Editing a helical minibinder against protein piccolo

The target, from protein piccolo: MGEIKIALKKEIKTEGDQLVLEILQCRNITYKFKSPDHLPDLYVKLYVVNIATQKRIIKKKTRVCRHDREPSFNETFRFCMNPAGHSLQLFLVSNAGKFVKKTLIGEAYVWLDKVDLRKRVVSWHKLLASTAQIHS

The starting binder, 80 residues long: NNMSNKEMFFYLRAKIARKLTRLYRIAQEKGDEKGLRRLAAILKRLRGFYKKAKGYSKKNVAFLKQILKDLDEAEKEILQ

The predicted pose of the binder on its target:
């Protein structure tokens, strides 16, 4: 369904470690919108998840990038947490308005134990088609 | 060793987490999109279970055993 570009690093603070997540942009969105000319309003919903329990311990959303099939969000999120034993769930969502059902476009998962967080790591992650019904 | 339901529950939970982490990494490195979707589906079932399940009943232990069996089957396809 396309790809999402993120950046990750860990910053060491006096009060403890801080996970820094940047949600940068999406590309090659192949979701079949209403028409080839349709320009969706898109945002990213993200969760930080404890791998063992699958509990979602943090939930955040980006701003909505309006009328853009290749959104650039460039948003930074900071979490006071130890990244070990956690993953990210990233959901690309079509937001059609206040009273309209949102559509899940695709999803990605990132295992934080497998990222070298000593430096800022920038990477593209595939957006998997949801098995849930994602209707227009 | 004859584990209590509670001991078995946490044993299975730990084993599932380790296997899921390993298999997702392998499927990702291979670019196995079908494998990734299969693992994602198992993750969704597991999360739904943890939200609803209460206690360490035999039924709850059996659900985790089934999840582990589903991961074993996914492993065969991902590693082939």
């Amino acid at each position: 369904m396309g790809e999402i570009k993120i950046a990750l690093k860990k910053e060491i603070k006096t009060e403890g470690d801080q996970l820094v997540l940047e949600i940068l942009q999406c590309r090659n969105i192949t979701y079949k919108f209403k028409s080839p000319d349709h320009l969706p309003d898109l945002y990213v919903k993200l969760y930080v998840v404890n791998i063992a329990t699958q509990k979602r311990i943090i939930k955040k959303k980006t701003r909505v990038c309006r009328h853009d099939r290749e959104p650039s969000f460039n948003e930074t999120f900071r979490f006071c947490m130890n990244p070990a034993g956690h993953s990210l769930q990233l959901f690309l969502v079509s937001n059609a308005g206040k009273f309209v059902k949102k559509t899940l476009i695709g999803e990605a998962y990132v295992w934080l134990d497998k990222v070298d967080l000593r430096k800022r790591v920038v990477s593209w992650h595939k957006l998997l088609a949801s098995t849930a019904q994602i209707h227009s | 060793n004859n584990m209590s339901n509670k001991e078995m529950f946490f044993y299975l939970r730990a084993k599932i987490a380790r296997k899921l982490t390993r298999l997702y990494r392998i499927a990702q490195e291979k670019g196995d999109e079908k494998g990734l979707r299969r693992l994602a589906a198992i993750l969704k079932r597991l999360r739904g279970f943890y939200k609803k399940a209460k206690g360490y009943s035999k039924k709850n232990v059996a659900f985790l055993k089934q999840i582990l069996k589903d991961l074993d089957e996914a492993e065969k396809e991902i590693l082939q």

The binder's first two helices lie against target strands carrying Gln89, Glu107, Tyr109, Trp111 and Leu128, and against loops carrying Ile51 to Gln54, Arg56, Lys114 and Ser130. All structures and binding outcomes here are computed, and none is measured. Each variant is built on and compared with the best design so far, the reference. Edited residues always belong to the binder.

The first variant combines Ala17 to Phe, Ala40 to Trp and Leu43 to Tyr. Ala17, on helix 1, touches target Ile51; on helix 2, Ala40 touches Tyr109 and Leu43 touches Gln54 and Tyr109. In the prediction, this variant seems to bind much less strongly than the reference. No reliable complex emerges. Three larger rings may overcrowd the interface, though their effects can't be separated.

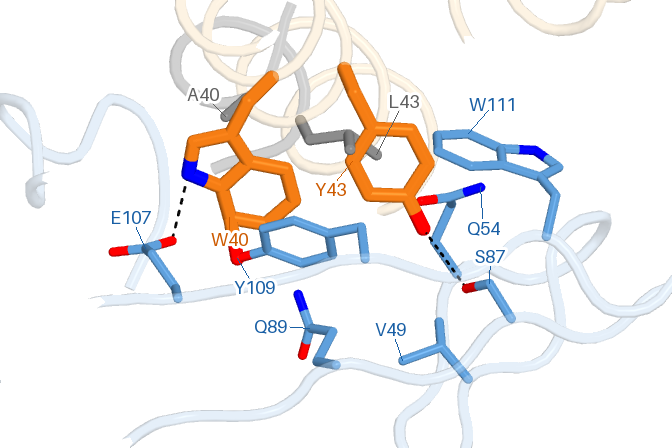
Leu43 to Tyr and Ala40 to Trp near target Gln54 and Tyr109, with old side chains gray, new ones orange and target residues blue. These views use one predicted model apiece and draw its polar contacts as dashes; only those that persist from model to model count as bonds in the text.

Thr21 to Tyr changes a helix 1 residue that hydrogen bonds to target Trp111 and rests against it and Lys114. Against the reference, it likely loses heavily on predicted binding. The binder's placement becomes uncertain, perhaps because a long ring can't fit where the compact threonine sits.

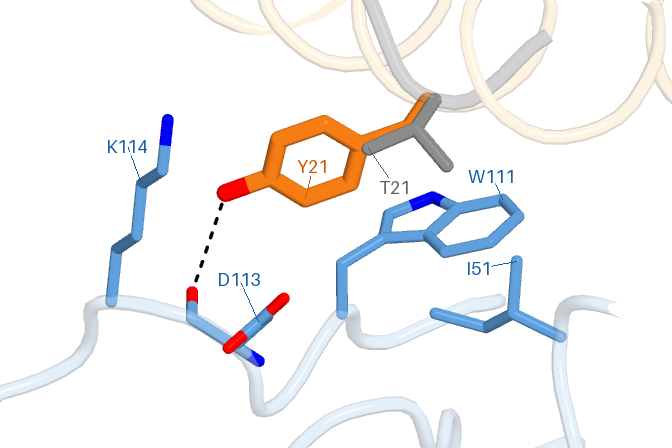
Thr21 to Tyr beside target Trp111 and Lys114.

Leu36, on helix 2, lies against target Leu128. If it becomes Asp, predicted binding is likely to be far poorer. There is no trustworthy bound structure, but a carboxylate would plausibly pay to shed water beside a leucine that offers nothing polar in return.

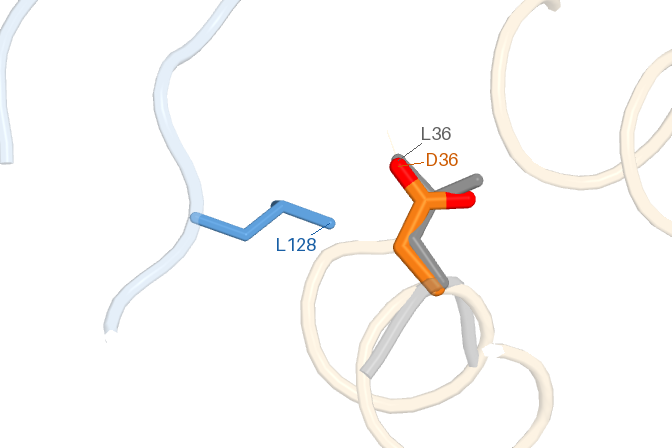
Leu36 to Asp by target Leu128, with the variant overlaid on the reference's pose.

Next come Arg13 to Gln, Ala40 to Val and Lys44 to Arg. Arg13 touches target Ala52, Ala40 touches Tyr109, and Lys44 forms a salt bridge with Glu107. Once these edits are made, the binder is expected to grip more tightly. All three positions keep their partners. Valine may cover the tyrosine better, and dropping Arg13 may suit a site with basic residues, but no single edit can claim the gain. This variant becomes the reference.

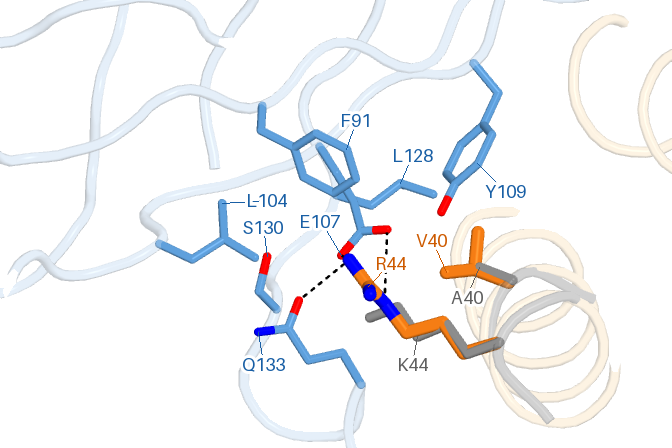
Lys44 to Arg and Ala40 to Val near target Glu107 and Tyr109.

Gln13 to Glu, Val40 to Leu and Tyr50 to Phe alter contacts with target Ala52, Tyr109 and the Thr53–Gln54 pair, respectively. The modelled variant seems to bind far more weakly than the reference. It has no dependable docking position, so the contacts can't say whether the new charge, the longer side chain or the missing hydroxyl is responsible.

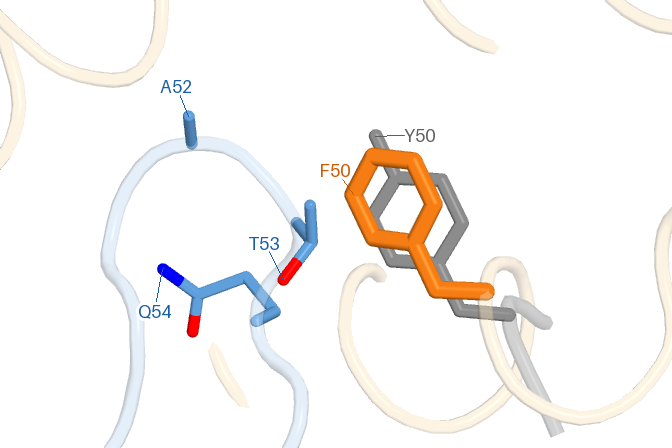
Tyr50 to Phe beside target Ala52, Thr53 and Gln54.

Another variant has Arg25 to Gln, Ala41 to Glu and Tyr50 to Asn. Arg25 lies against the similarly charged target Lys114, Ala41 has no consistent partner, and Tyr50 covers Thr53 and Gln54. Against the reference, the set likely loses on computed binding. Gln25 still meets Lys114, Glu41 grazes Thr131, and Asn50 only brushes the loop. Binder Val40 gains contact with Glu107 and Arg47 a hydrogen bond to Tyr109, while Ala17 loses its contact with Ala52. Reduced coverage of the loop may outweigh those gains.

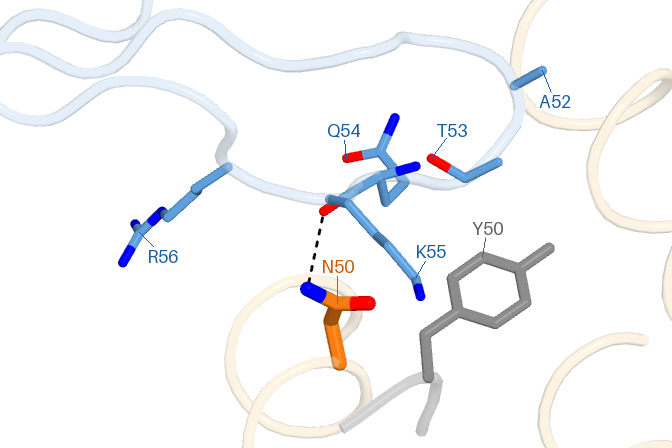
Tyr50 to Asn alongside target Thr53 and Gln54.

Arg45 sits in helix 2 with no lasting target contact. If it is changed to Pro, modelled binding is likely to be poorer. Proline finds no partner either. Lacking a backbone NH, it probably disturbs the helix that presents binder residues 43, 44 and 47.

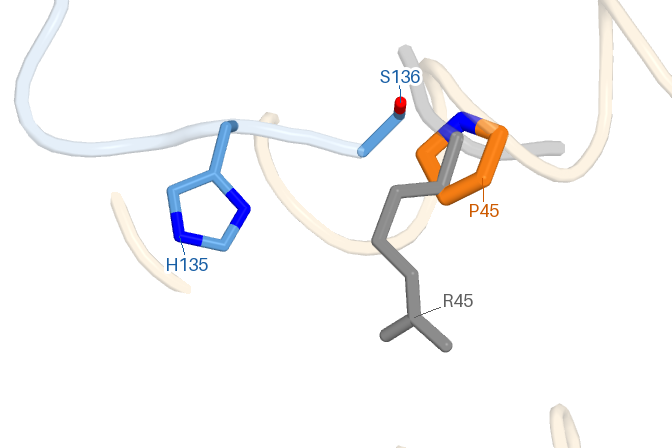
Arg45 to Pro, with target His135 and Ser136.

Arg44 to Val replaces the salt bridge partner of target Glu107. With this edit made, the binder is predicted to grip about as tightly as the reference. Val44 makes no steady contact, so the bridge appears to add little, as is common for charge pairs that compete with water. The reference keeps Arg44.

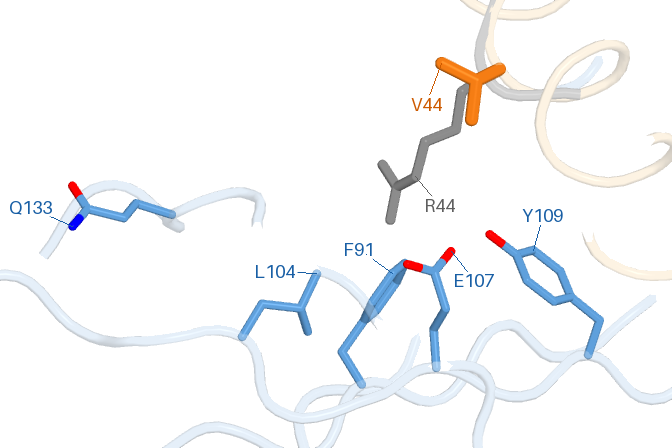
Arg44 to Val near target Glu107 and Tyr109.

Tyr24 to Phe removes the hydroxyl from a helix 1 ring lying against target Tyr109 and Trp111. This variant seems, by prediction, to bind much more strongly than the reference. Phe24 keeps both aromatic partners, and binder Gln28 gains a hydrogen bond to the backbone of Tyr109. A hydroxyl tucked away without a partner is costly, so removing it may let the helix settle against the strand. Phe24 is carried into the new reference.

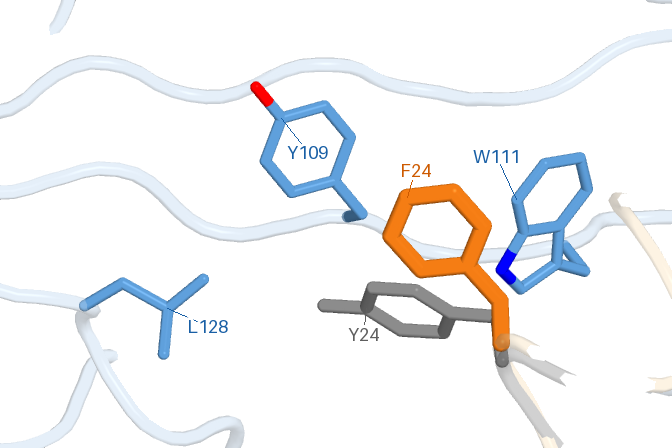
Tyr24 to Phe beside target Tyr109, Trp111 and Leu128.

Tyr50 to Leu swaps the ring on target Thr53 and Gln54 for an aliphatic side chain. Against the reference, it likely loses on predicted binding. Leu50 touches the same pair, and binder Gln13 gains a hydrogen bond to the Ala52 backbone, so the contacts don't explain the drop. Tyrosine's flat face and polar tip may simply suit this polar loop better.

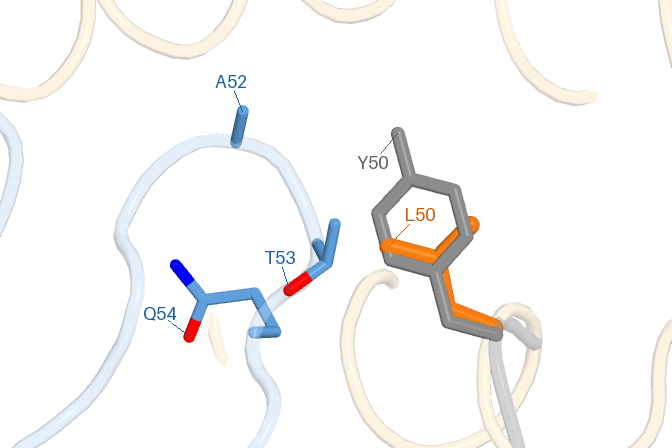
Tyr50 to Leu next to target Thr53 and Gln54.

Leu43 sits against target Gln54 and Tyr109. If Leu43 to Tyr is made alone, computed binding is likely to be much poorer. No convincing complex forms, which suggests that tyrosine is an awkward fit here. This edit could by itself account for the first variant's result.

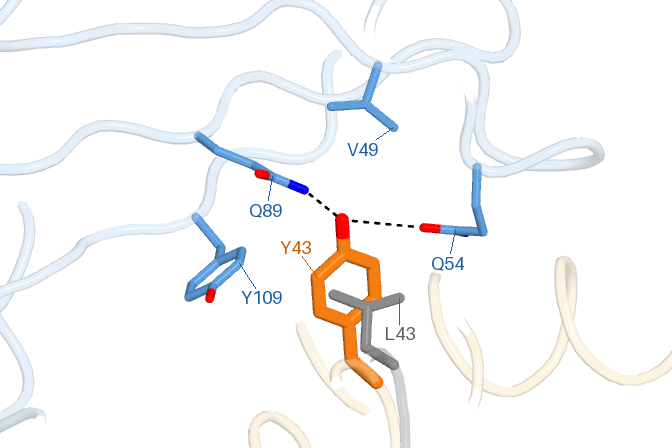
Leu43 to Tyr among target Val49, Gln54, Gln89 and Tyr109.

Ala17 to Ile enlarges a side chain touching target Ile51 and Ala52. Once it is made, the binder is expected to grip far more loosely. Ile17 retains both partners, and hydrogen bonds appear from binder Gln13 to the Ala52 backbone and from Arg44 to Ser130. Those contacts don't account for the loss; possibly the branched side chain strains a close approach that alanine allows.

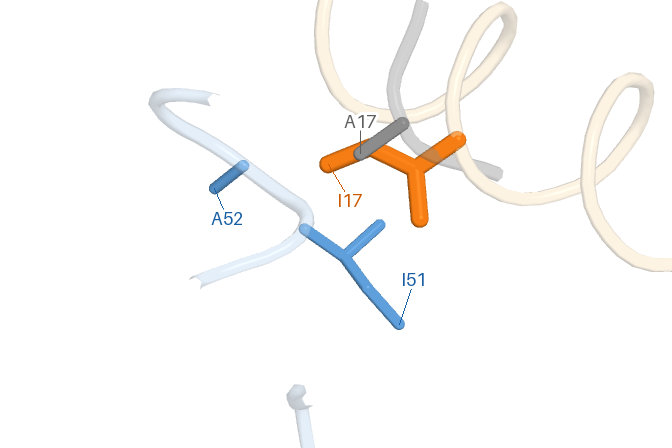
Ala17 to Ile facing target Ile51 and Ala52.

Gln28 to Arg, Leu43 to Tyr and Arg44 to Glu come together. Gln28 bonds to the target's Tyr109 backbone, Leu43 touches Gln54 and Tyr109, and Arg44 pairs with Glu107. The variant seems to bind much less strongly than the reference in the model, with no reliable placement. Glu44 could repel Glu107, but with Tyr43 present that effect can't be judged.

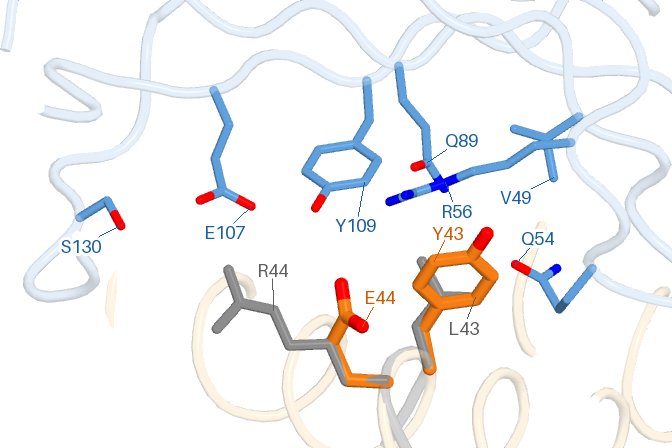
Leu43 to Tyr and Arg44 to Glu near target Gln54, Glu107 and Tyr109, overlaid on the reference's pose.

Now take Leu20 to Phe, Arg47 to Gln and Tyr50 to Phe. Leu20 grazes target Trp111, Arg47 touches Gln54 and the like-charged Arg56, and Tyr50 covers Thr53 and Gln54. Against the reference, this trio likely loses by a wide margin on predicted binding. Phe20 now meets Trp111 properly, Gln47 hydrogen bonds to Gln54 and leaves Arg56, Phe50 keeps its partners, and Gln13 bonds to the Ala52 backbone. These reasonable-looking contacts leave the loss unexplained. Both variants with Phe50 fare poorly, but neither isolates it.

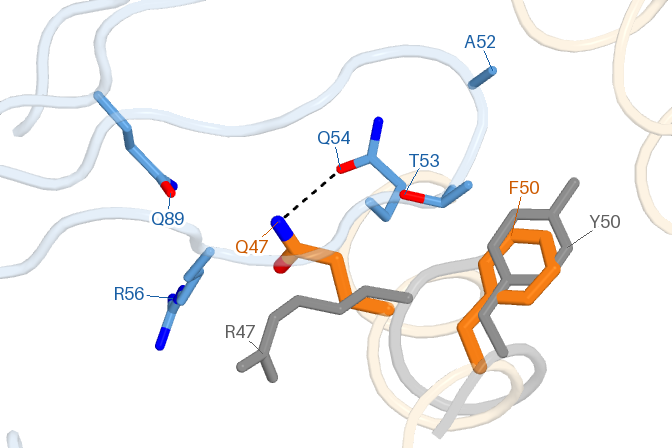
Tyr50 to Phe and Arg47 to Gln near target Thr53, Gln54 and Arg56.

Arg25 to Ala, Val40 to Ile and Leu43 to Tyr change residues touching target Lys114, Tyr109, and Gln54 with Tyr109, respectively. If all three are made, modelled binding is likely to be far poorer. Ala25 still touches Lys114, and Ile40 adds Leu128. Tyr43 is accommodated this time, keeping its old partners and hydrogen bonding to Gln54 and Gln89. Given its showing alone, it remains the main suspect: those bonds may not repay the cost of fitting the ring.

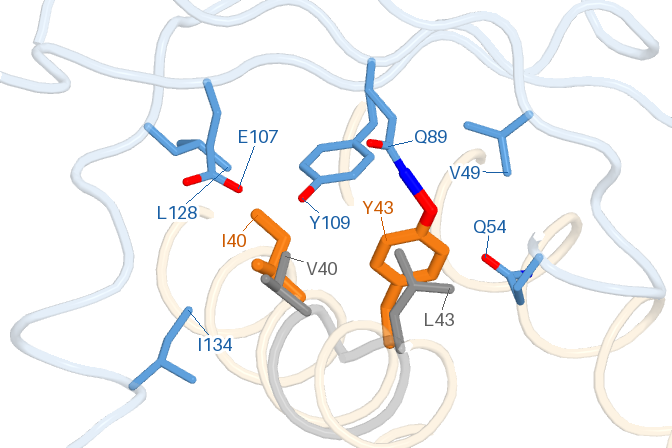
Leu43 to Tyr and Val40 to Ile near target Gln54, Gln89, Tyr109 and Leu128.

Gln28 to Arg, on its own, replaces the amide that bonds to the target's Tyr109 backbone. Once it is made, the binder is predicted to grip much more loosely than the reference. The bound arrangement is uncertain. A longer, charged side chain probably can't reproduce glutamine's fit against the strand.

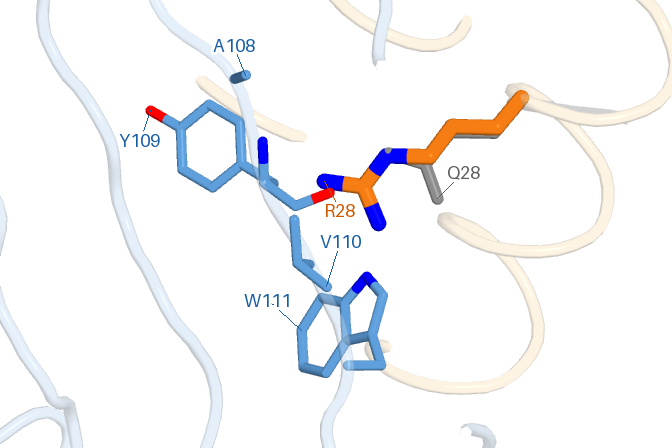
Gln28 to Arg by target Ala108 to Trp111, with the variant overlaid on the reference's pose.

The best design overall carries Arg13 to Gln, Tyr24 to Phe, Ala40 to Val and Lys44 to Arg. It has a confidently modelled interface and is predicted to bind far better than the start.

Its sequence: NNMSNKEMFFYLQAKIARKLTRLFRIAQEKGDEKGLRRLVAILRRLRGFYKKAKGYSKKNVAFLKQILKDLDEAEKEILQ

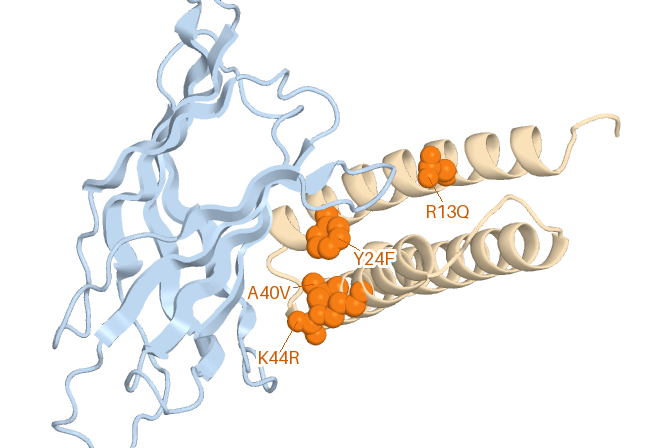
The whole final complex, with the target pale blue, the binder pale orange and side chains that differ from the start as orange spheres.

The predictions favor a close, largely nonpolar fit over target Tyr109, Trp111 and Leu128. On the binder, that means phenylalanine at 24, leucine at 36 and 43, and a compact threonine at 21, with glutamine at 28 to reach the Tyr109 backbone. Along the target's Ile51 to Gln54 loop, they favor a small alanine at 17 and tyrosine at 50. Gln13 and Val40 are supported only as part of a set, and the salt bridge from 44 looks dispensable.

They disfavor added bulk at 17, 21 and 43, aspartate at 36, arginine at 28 and proline within helix 2. Extra hydrogen bonds alone are a poor guide here, since several variants gain them and are still predicted to bind more weakly.